# Nanobody design against a Runella lipocalin-like protein

The target is a lipocalin-like domain-containing protein from Runella.

Target sequence: MNTPLKSIAFGILFIASLISCTKEPSLPPKERFLSDKPWYVTGYTVQLGSRYEDRLSAMPNCLKDDIYVFTAKKQYEYNAGTTKCDPNDPQVIHTGIWSLSEDGNTLKINIKTGDTGLGLYEYKVTELSEHMLQLQFSDGGFVYRLLFEHP

Starting nanobody, numbered sequentially: QVQLVESGGGLVQPGGSLRLSCAASGFVSGIKFMAWFRQAPGKEREGVSWLLVGGDDATYVDSVKDRFTISRHNANNTVYLQMNMLKPEDTAIYYCAATERYPPLIFPGFYDYWGQGTQVTVSS

Backbone model:
Amino acid sequence: MNTPLKSIAFGILFIASLISCTKEPSLPPKERFLSDKPWYVTGYTVQLGSRYEDRLSAMPNCLKDDIYVFTAKKQYEYNAGTTKCDPNDPQVIHTGIWSLSEDGNTLKINIKTGDTGLGLYEYKVTELSEHMLQLQFSDGGFVYRLLFEHP
Amino acid sequence: QVQLVESGGGLVQPGGSLRLSCAASGFVSGIKFMAWFRQAPGKEREGVSWLLVGGDDATYVDSVKDRFTISRHNANNTVYLQMNMLKPEDTAIYYCAATERYPPLIFPGFYDYWGQGTQVTVSS
């Protein structure tokens, strides 16, 4: 496709050309679901064997309104939302880089924390749709599941 | 750098109580959460309780709720775990952990600093 995406704004004025076309944005479909929207945690469980335990009710309330953003340019942002756990914290708590595997089943987040900290997080994507993101990871024999929703 | 030293473990009979301490030293001003984890023989390490530093929010996993209380003494940078009505199932090495990050998760991978652990044994 030779048309620069930056010029799209001028093309809108005359058409609603839906077609056809395979002129959709260059993002893979699952990356489009994930990108450029605010995600809020709405579920958190741990599974040991066949049992499930809710951990969302144990999460401090000041973390429950936090906002997770994955931009189309592969930037990751963790935002303190409406309430800050520490009032001296910045509104954007940390940033990083995200990537989604080609099959859409692995999400990696690399968070840079100052000069000494580097957080690389890898999650299995067990659900990703327009309004729902579910991530899974294992640690210490426990399987953790996080559910995020976009309003 | 942050250093964490646990103390207060020991042998206690079922129904008894223990109070664990975690003394933090070094560059502690950036710590956002302090937590207790435990690892029972033959089992995986699991979260027990955590405390938001700078606030009074304290959180517990269901299996210890109403029996364990996490608290903090700001003047000496010490976090405590009061464990009451102890059961044999509470037998484990208890670890203190701290992090400068705000994840929505309690699990070992988000904690940057760890103590060496203190043994708690609940047995008749």

All structures and outcomes here are computational predictions, and none has been measured.

## Round 1

The binder's Tyr102 lies against target Leu63, Tyr78, Cys85 and Ile93 and hydrogen-bonds to Asp89, while its Phe107 meets target Phe137, Asp139 and Tyr144. How would affinity compare after Tyr102Gly/Phe107Asn?

Predicted affinity is lower, so the starting design remains the parent. No reliable pose emerges. Removing two CDR3 rings probably costs packing, though their effects cannot be separated.

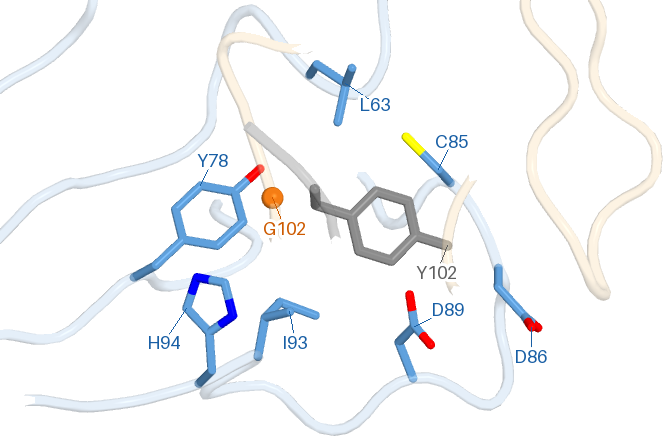
Tyr102Gly, with the old side chain gray, the new residue orange, and target residues including Leu63, Tyr78 and Asp89 blue. Dashes in these pictures mark polar contacts in a single prediction; a bond that most other predictions lack is treated as absent in the text.

## Round 2

Binder Gly30 has no lasting contact, while Tyr102 occupies the target's Leu63 patch. Would Gly30Arg/Tyr102Arg bind more weakly or more strongly?

More weakly, the prediction suggests, and the parent stays. The pose is uncertain, but arginine may suit this largely nonpolar patch poorly.

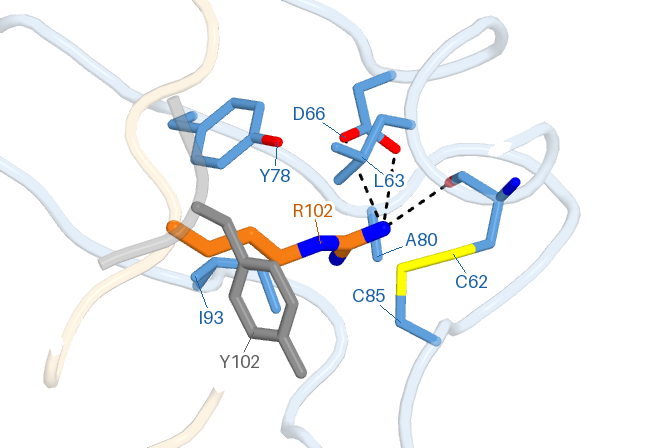
Tyr102Arg near target Leu63, Tyr78, Cys85 and Ile93.

## Round 3

Binder Pro104 grazes target Tyr44, Met59 and Tyr68, and Pro108 grazes target Asp139. Does Pro104Phe/Pro108Lys gain or lose affinity?

It is predicted to lose affinity and is dropped. Without a dependable pose, contacts cannot explain why.

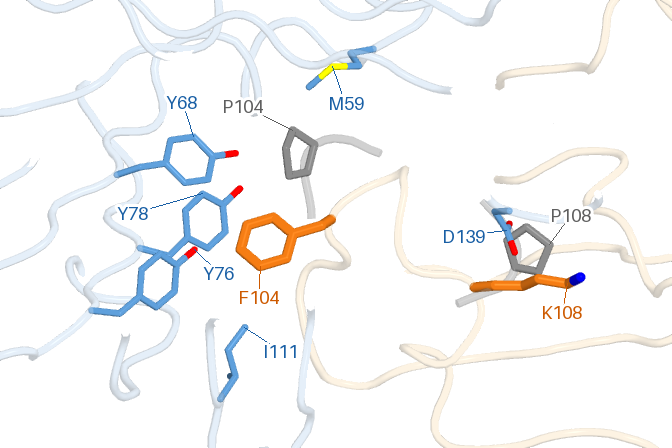
Pro104Phe/Pro108Lys with target Met59, Tyr68 and Asp139.

## Round 4

The backbone of binder Ile106 hydrogen-bonds to target Tyr44. With Ile106Phe alone, how would affinity compare?

Computed affinity is higher, making this the new parent. Phe106 only brushes target Tyr44, Arg55 and Tyr144, and binder Trp50 leaves target Ala58. A ring may suit these aromatic neighbours, though such light contacts hardly explain the gain.

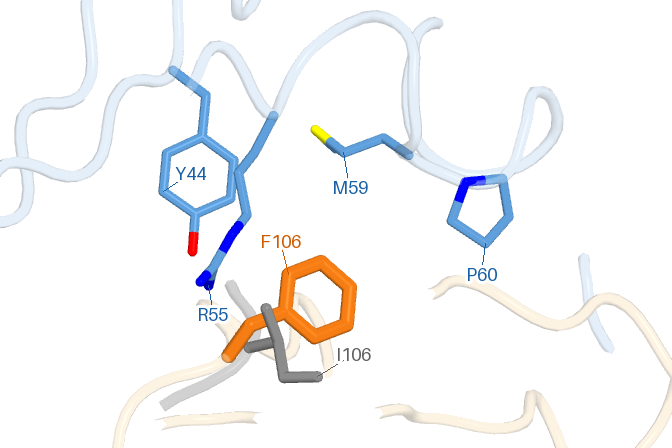
Ile106Phe beside target Tyr44, Arg55, Met59 and Pro60.

## Round 5

Binder Gly55 has no regular partner, and Pro104 now rests on target Leu63. Would Gly55Arg/Pro104Asp weaken or strengthen binding?

Binding is predicted to be far weaker, so the parent stands. No trustworthy pose shows why. The result applies to this pair in this parent, and settles nothing about either swap alone.

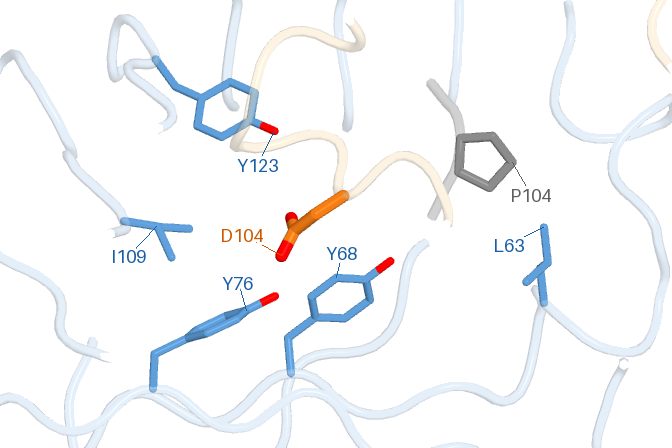
Pro104Asp laid onto the parent's pose, near target Leu63, Tyr68 and Tyr76.

## Round 6

Binder Arg101 and Phe110 both lean on target Tyr121, the arginine also hydrogen-bonding to it, and Phe107 meets target Phe137 and Tyr144. Does Arg101Ala/Phe107Leu/Phe110Lys gain or lose affinity?

It loses predicted affinity and is set aside. In a shifted pose, Ala101 meets target Leu118, Leu107 meets target Tyr121 and Phe137, and Lys110 stays against Tyr121. Binder Pro103 leaves target Tyr78. The shift or the lost hydrogen bond may matter, but no single swap can be blamed.

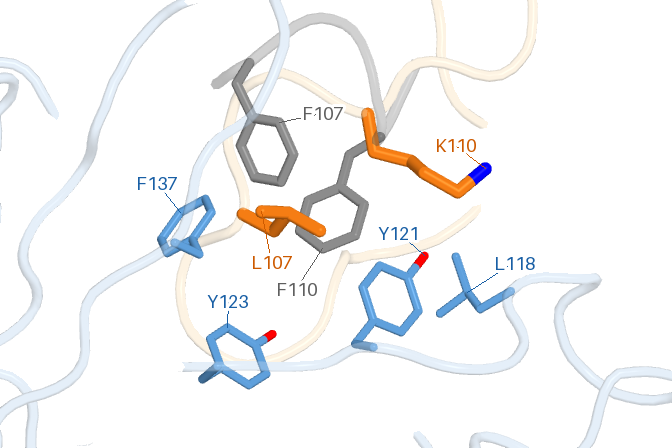
Phe107Leu/Phe110Lys near target Leu118, Tyr121 and Phe137, with the parent laid onto the new pose.

## Round 7

In the binder's CDR2, Gly55 lacks a stable contact and Asp57 touches target Pro60. How would Gly55Arg/Asp57Glu compare with the parent?

Its modelled affinity is higher, and both swaps carry forward. Arg55 hydrogen-bonds to the backbone of target Lys84 and lies against Cys85, while Glu57 keeps the Pro60 contact. Arginine's reach to this target loop plausibly helps, although the swaps came together.

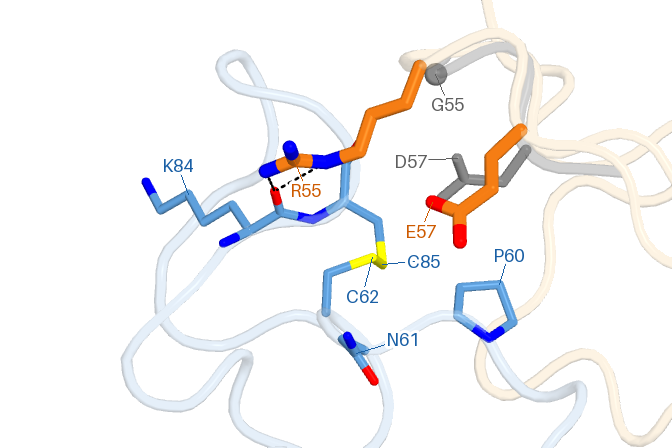
Gly55Arg/Asp57Glu with target Pro60, Lys84 and Cys85.

## Round 8

Binder Gly54 skims target Cys85, while Glu100 and Gly109 have no consistent partners. Would Gly54Ala/Glu100Asp/Gly109Ser bind more weakly or more strongly?

More strongly, by prediction, and it becomes the parent. Ala54 meets target Asp86, Ser109 hydrogen-bonds to target Asp139 through backbone and side chain, and Asp100 remains unengaged. Binder Arg55 stops packing against target Cys85. The small additions at both glycines may supply useful contacts without crowding.

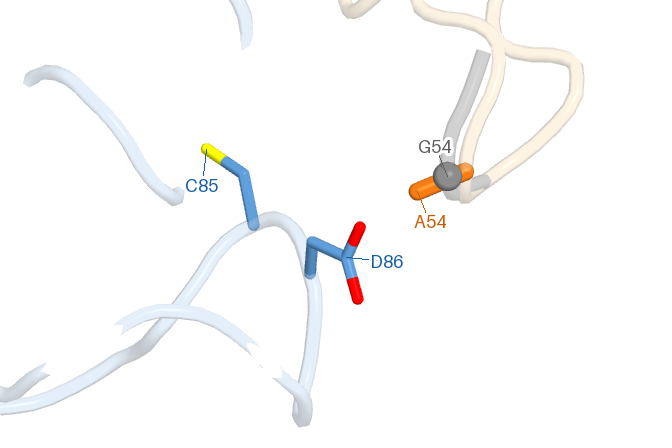
Gly54Ala beside target Cys85 and Asp86.

## Round 9

Binder Leu52 sits against target Pro60 and Cys85. Does Leu52Phe gain or lose affinity?

It is computed to lose affinity, so leucine stays. Phe52 keeps both partners and adds target Cys62 and Leu63, but binder Arg55 trades a hydrogen bond to the Cys85 backbone for packing. The ring may be too bulky here, despite touching more residues.

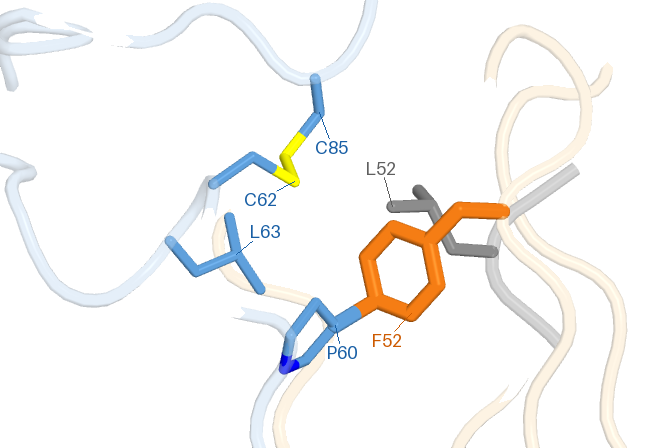
Leu52Phe among target Pro60, Cys62, Leu63 and Cys85.

## Round 10

Binder Pro104 contacts target Leu63, and Phe110 contacts target Tyr121. Imagine the parent with Pro104Asp/Phe110Lys: how would affinity compare?

Predicted affinity is higher, and the pair is kept. Both new residues lie against Tyr121, and Asp104 hydrogen-bonds to it as binder Arg101 ceases to. Each swap appeared earlier in a losing combination, so their value probably depends on the surrounding sequence.

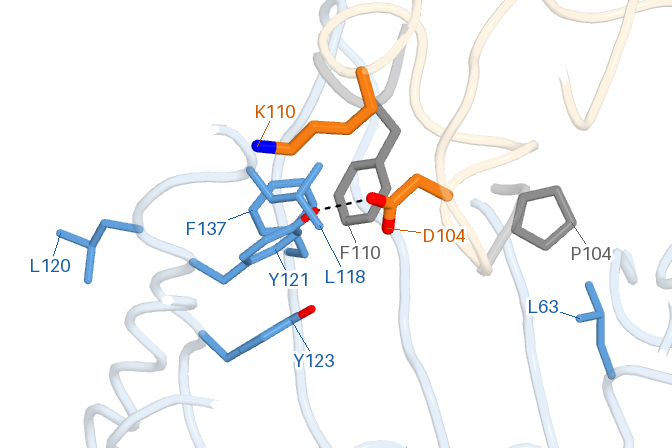
Pro104Asp/Phe110Lys with target Leu63, Leu118 and Tyr121.

## Round 11

Binder Lys32 forms a salt bridge with target Asp89, and Lys110 rests on target Tyr121. Would Lys32Val/Lys110Met weaken or strengthen binding?

Much weaker binding is expected, and both lysines stay. Val32 has no lasting contact, Met110 scarcely reaches Tyr121, and the pose moves, taking binder Asp104 toward target Tyr68, Tyr76 and Tyr78. Losing the salt bridge is a plausible cause, though not an isolated one.

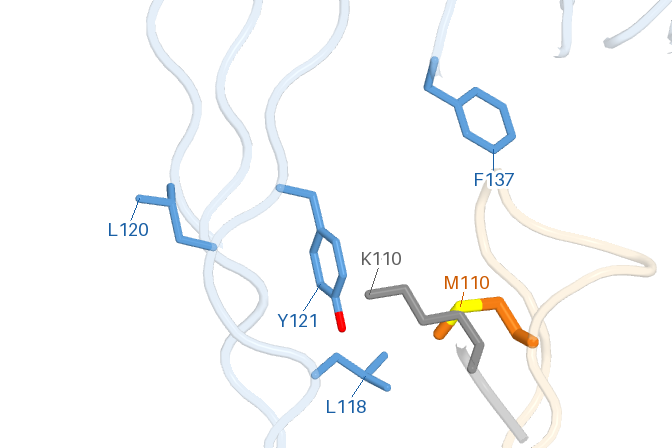
Lys110Met near target Leu118, Leu120, Tyr121 and Phe137.

## Round 12

Binder Tyr102 touches target Leu63, Cys85 and Ile93 and hydrogen-bonds to Asp89, while binder Phe107 meets target Tyr44, Phe137, Asp139 and Tyr144. Does Tyr102Ile/Phe107Leu gain or lose affinity?

Neither: predicted affinity is roughly unchanged, and the parent stays. The Ile102 backbone hydrogen-bonds to target His94, Leu107 keeps all its partners except Tyr44, and binder Lys32 regains a salt bridge with target Asp86. Nonpolar side chains apparently can stand in for both rings.

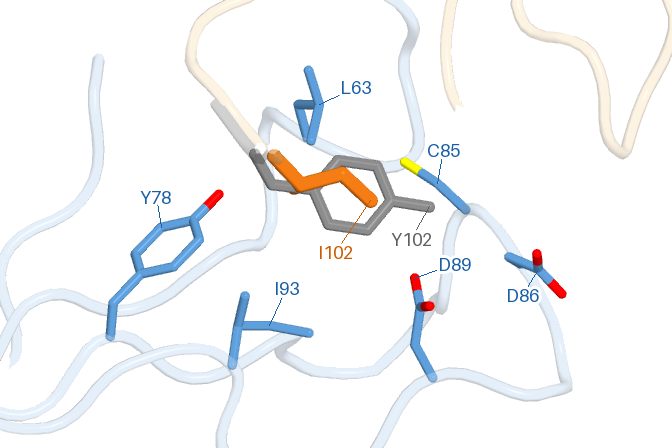
Tyr102Ile with target Leu63, Cys85, Asp89 and Ile93.

## Round 13

Binder Arg101 now only brushes target Tyr121, and Pro108 skims target Asp139, Gly140 and Tyr144. How would Arg101Thr/Pro108Arg compare?

Its computed affinity is far lower, and it is discarded. Thr101 finds no steady partner, and Arg108 grazes target Tyr44 and Asp139. The binder shifts, separating its Asp104 from target Tyr121 and its Phe106 from target Tyr44. Lightly touching residues may still help position CDR3.

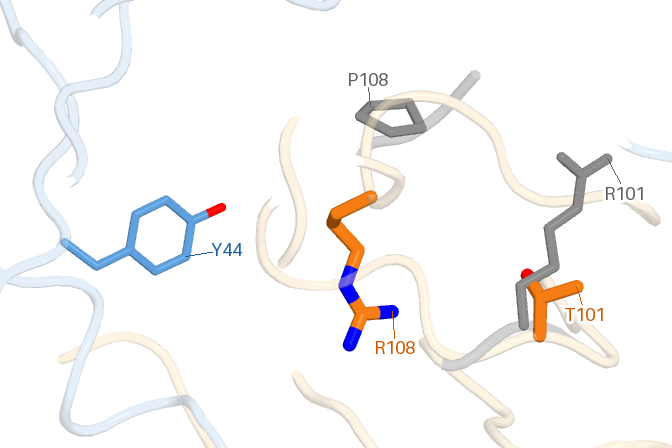
Arg101Thr/Pro108Arg with target Tyr44, the parent laid onto the new pose.

## Round 14

Binder Phe107 lies against target Tyr44, Phe137, Asp139 and Tyr144, while binder Pro108 just reaches target Asp139, Gly140 and Tyr144. Would Phe107Leu/Pro108Gln bind more weakly or more strongly?

Stronger binding is predicted, giving a new parent. Leu107 retains Phe137, Asp139 and Tyr144, and Gln108 meets Gly140 and hydrogen-bonds through its backbone to Asp139. Unlike proline, glutamine has a backbone NH to donate, which may contribute, though Arg108 made no such bond.

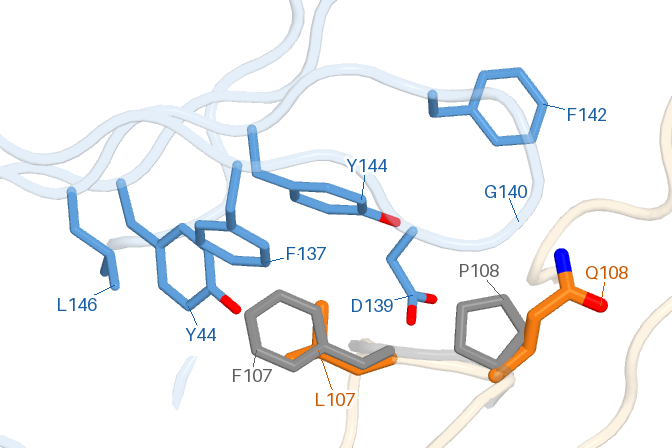
Phe107Leu/Pro108Gln with target Phe137, Asp139, Gly140 and Tyr144.

## Round 15

Binder Phe33 touches target Leu63, and binder Arg55 hydrogen-bonds to the target backbone at Lys84 and Cys85. Binder Phe106 now nestles against target Tyr44, Arg55, Ala58 and Met59. Does Phe33Leu/Arg55Tyr/Phe106Gly gain or lose affinity?

It suffers a large predicted loss, and the parent stands. In an altered pose, Leu33 grazes target Pro60, Tyr55 meets target Cys85 and Pro87 without those hydrogen bonds, and Gly106 skims target Phe137 and Leu146. Weakening three footholds at once probably accounts for the loss.

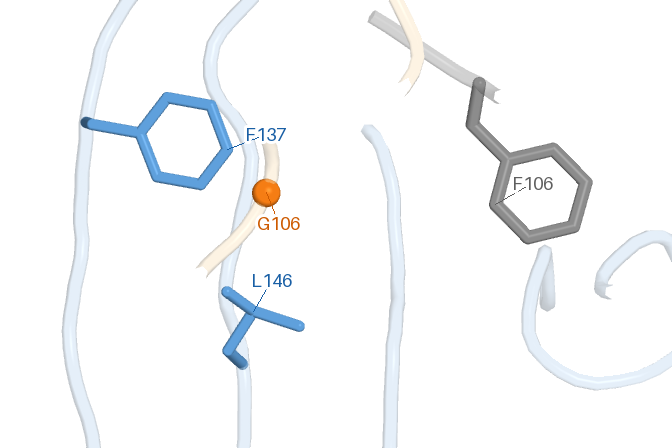
Phe106Gly near target Phe137 and Leu146, with the parent laid onto the new pose.

## What the predictions favor

The best design comes from round 14 and is predicted to bind far better than the start. It carries Gly54Ala/Gly55Arg/Asp57Glu in CDR2 and Glu100Asp/Pro104Asp/Ile106Phe/Phe107Leu/Pro108Gln/Gly109Ser/Phe110Lys in CDR3.

Final sequence: QVQLVESGGGLVQPGGSLRLSCAASGFVSGIKFMAWFRQAPGKEREGVSWLLVARDEATYVDSVKDRFTISRHNANNTVYLQMNMLKPEDTAIYYCAATDRYPDLFLQSKYDYWGQGTQVTVSS

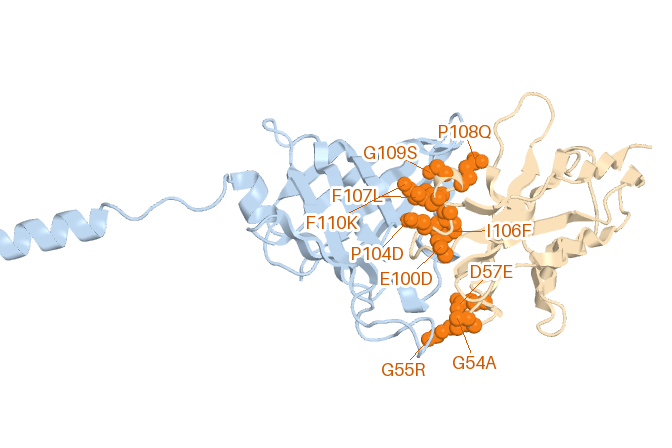
The final complex, with the target pale blue, the binder pale orange and side chains changed from the start as orange spheres.

CDR3 carries much of this confidently modelled interface. The predictions favor sizeable hydrophobic side chains there: tyrosine or isoleucine at 102, phenylalanine at 106 against target Tyr44 and Met59, and leucine or phenylalanine at 107 against target Phe137 and Tyr144. Of the retained swaps, only Ile106Phe was tested alone.

Around that core they favor polar links: binder Lys32 to target Asp89, Arg55 to the backbone of target Lys84 and Cys85, Asp104 (alongside Lys110) to target Tyr121, and Gln108 and Ser109 to target Asp139.

They disfavor enlarging binder Leu52 to phenylalanine. Less certainly, because the swaps came in groups, they disfavor removing Lys32 or Arg101, placing glycine or arginine at 102, stripping 106 to glycine, or putting asparagine at 107.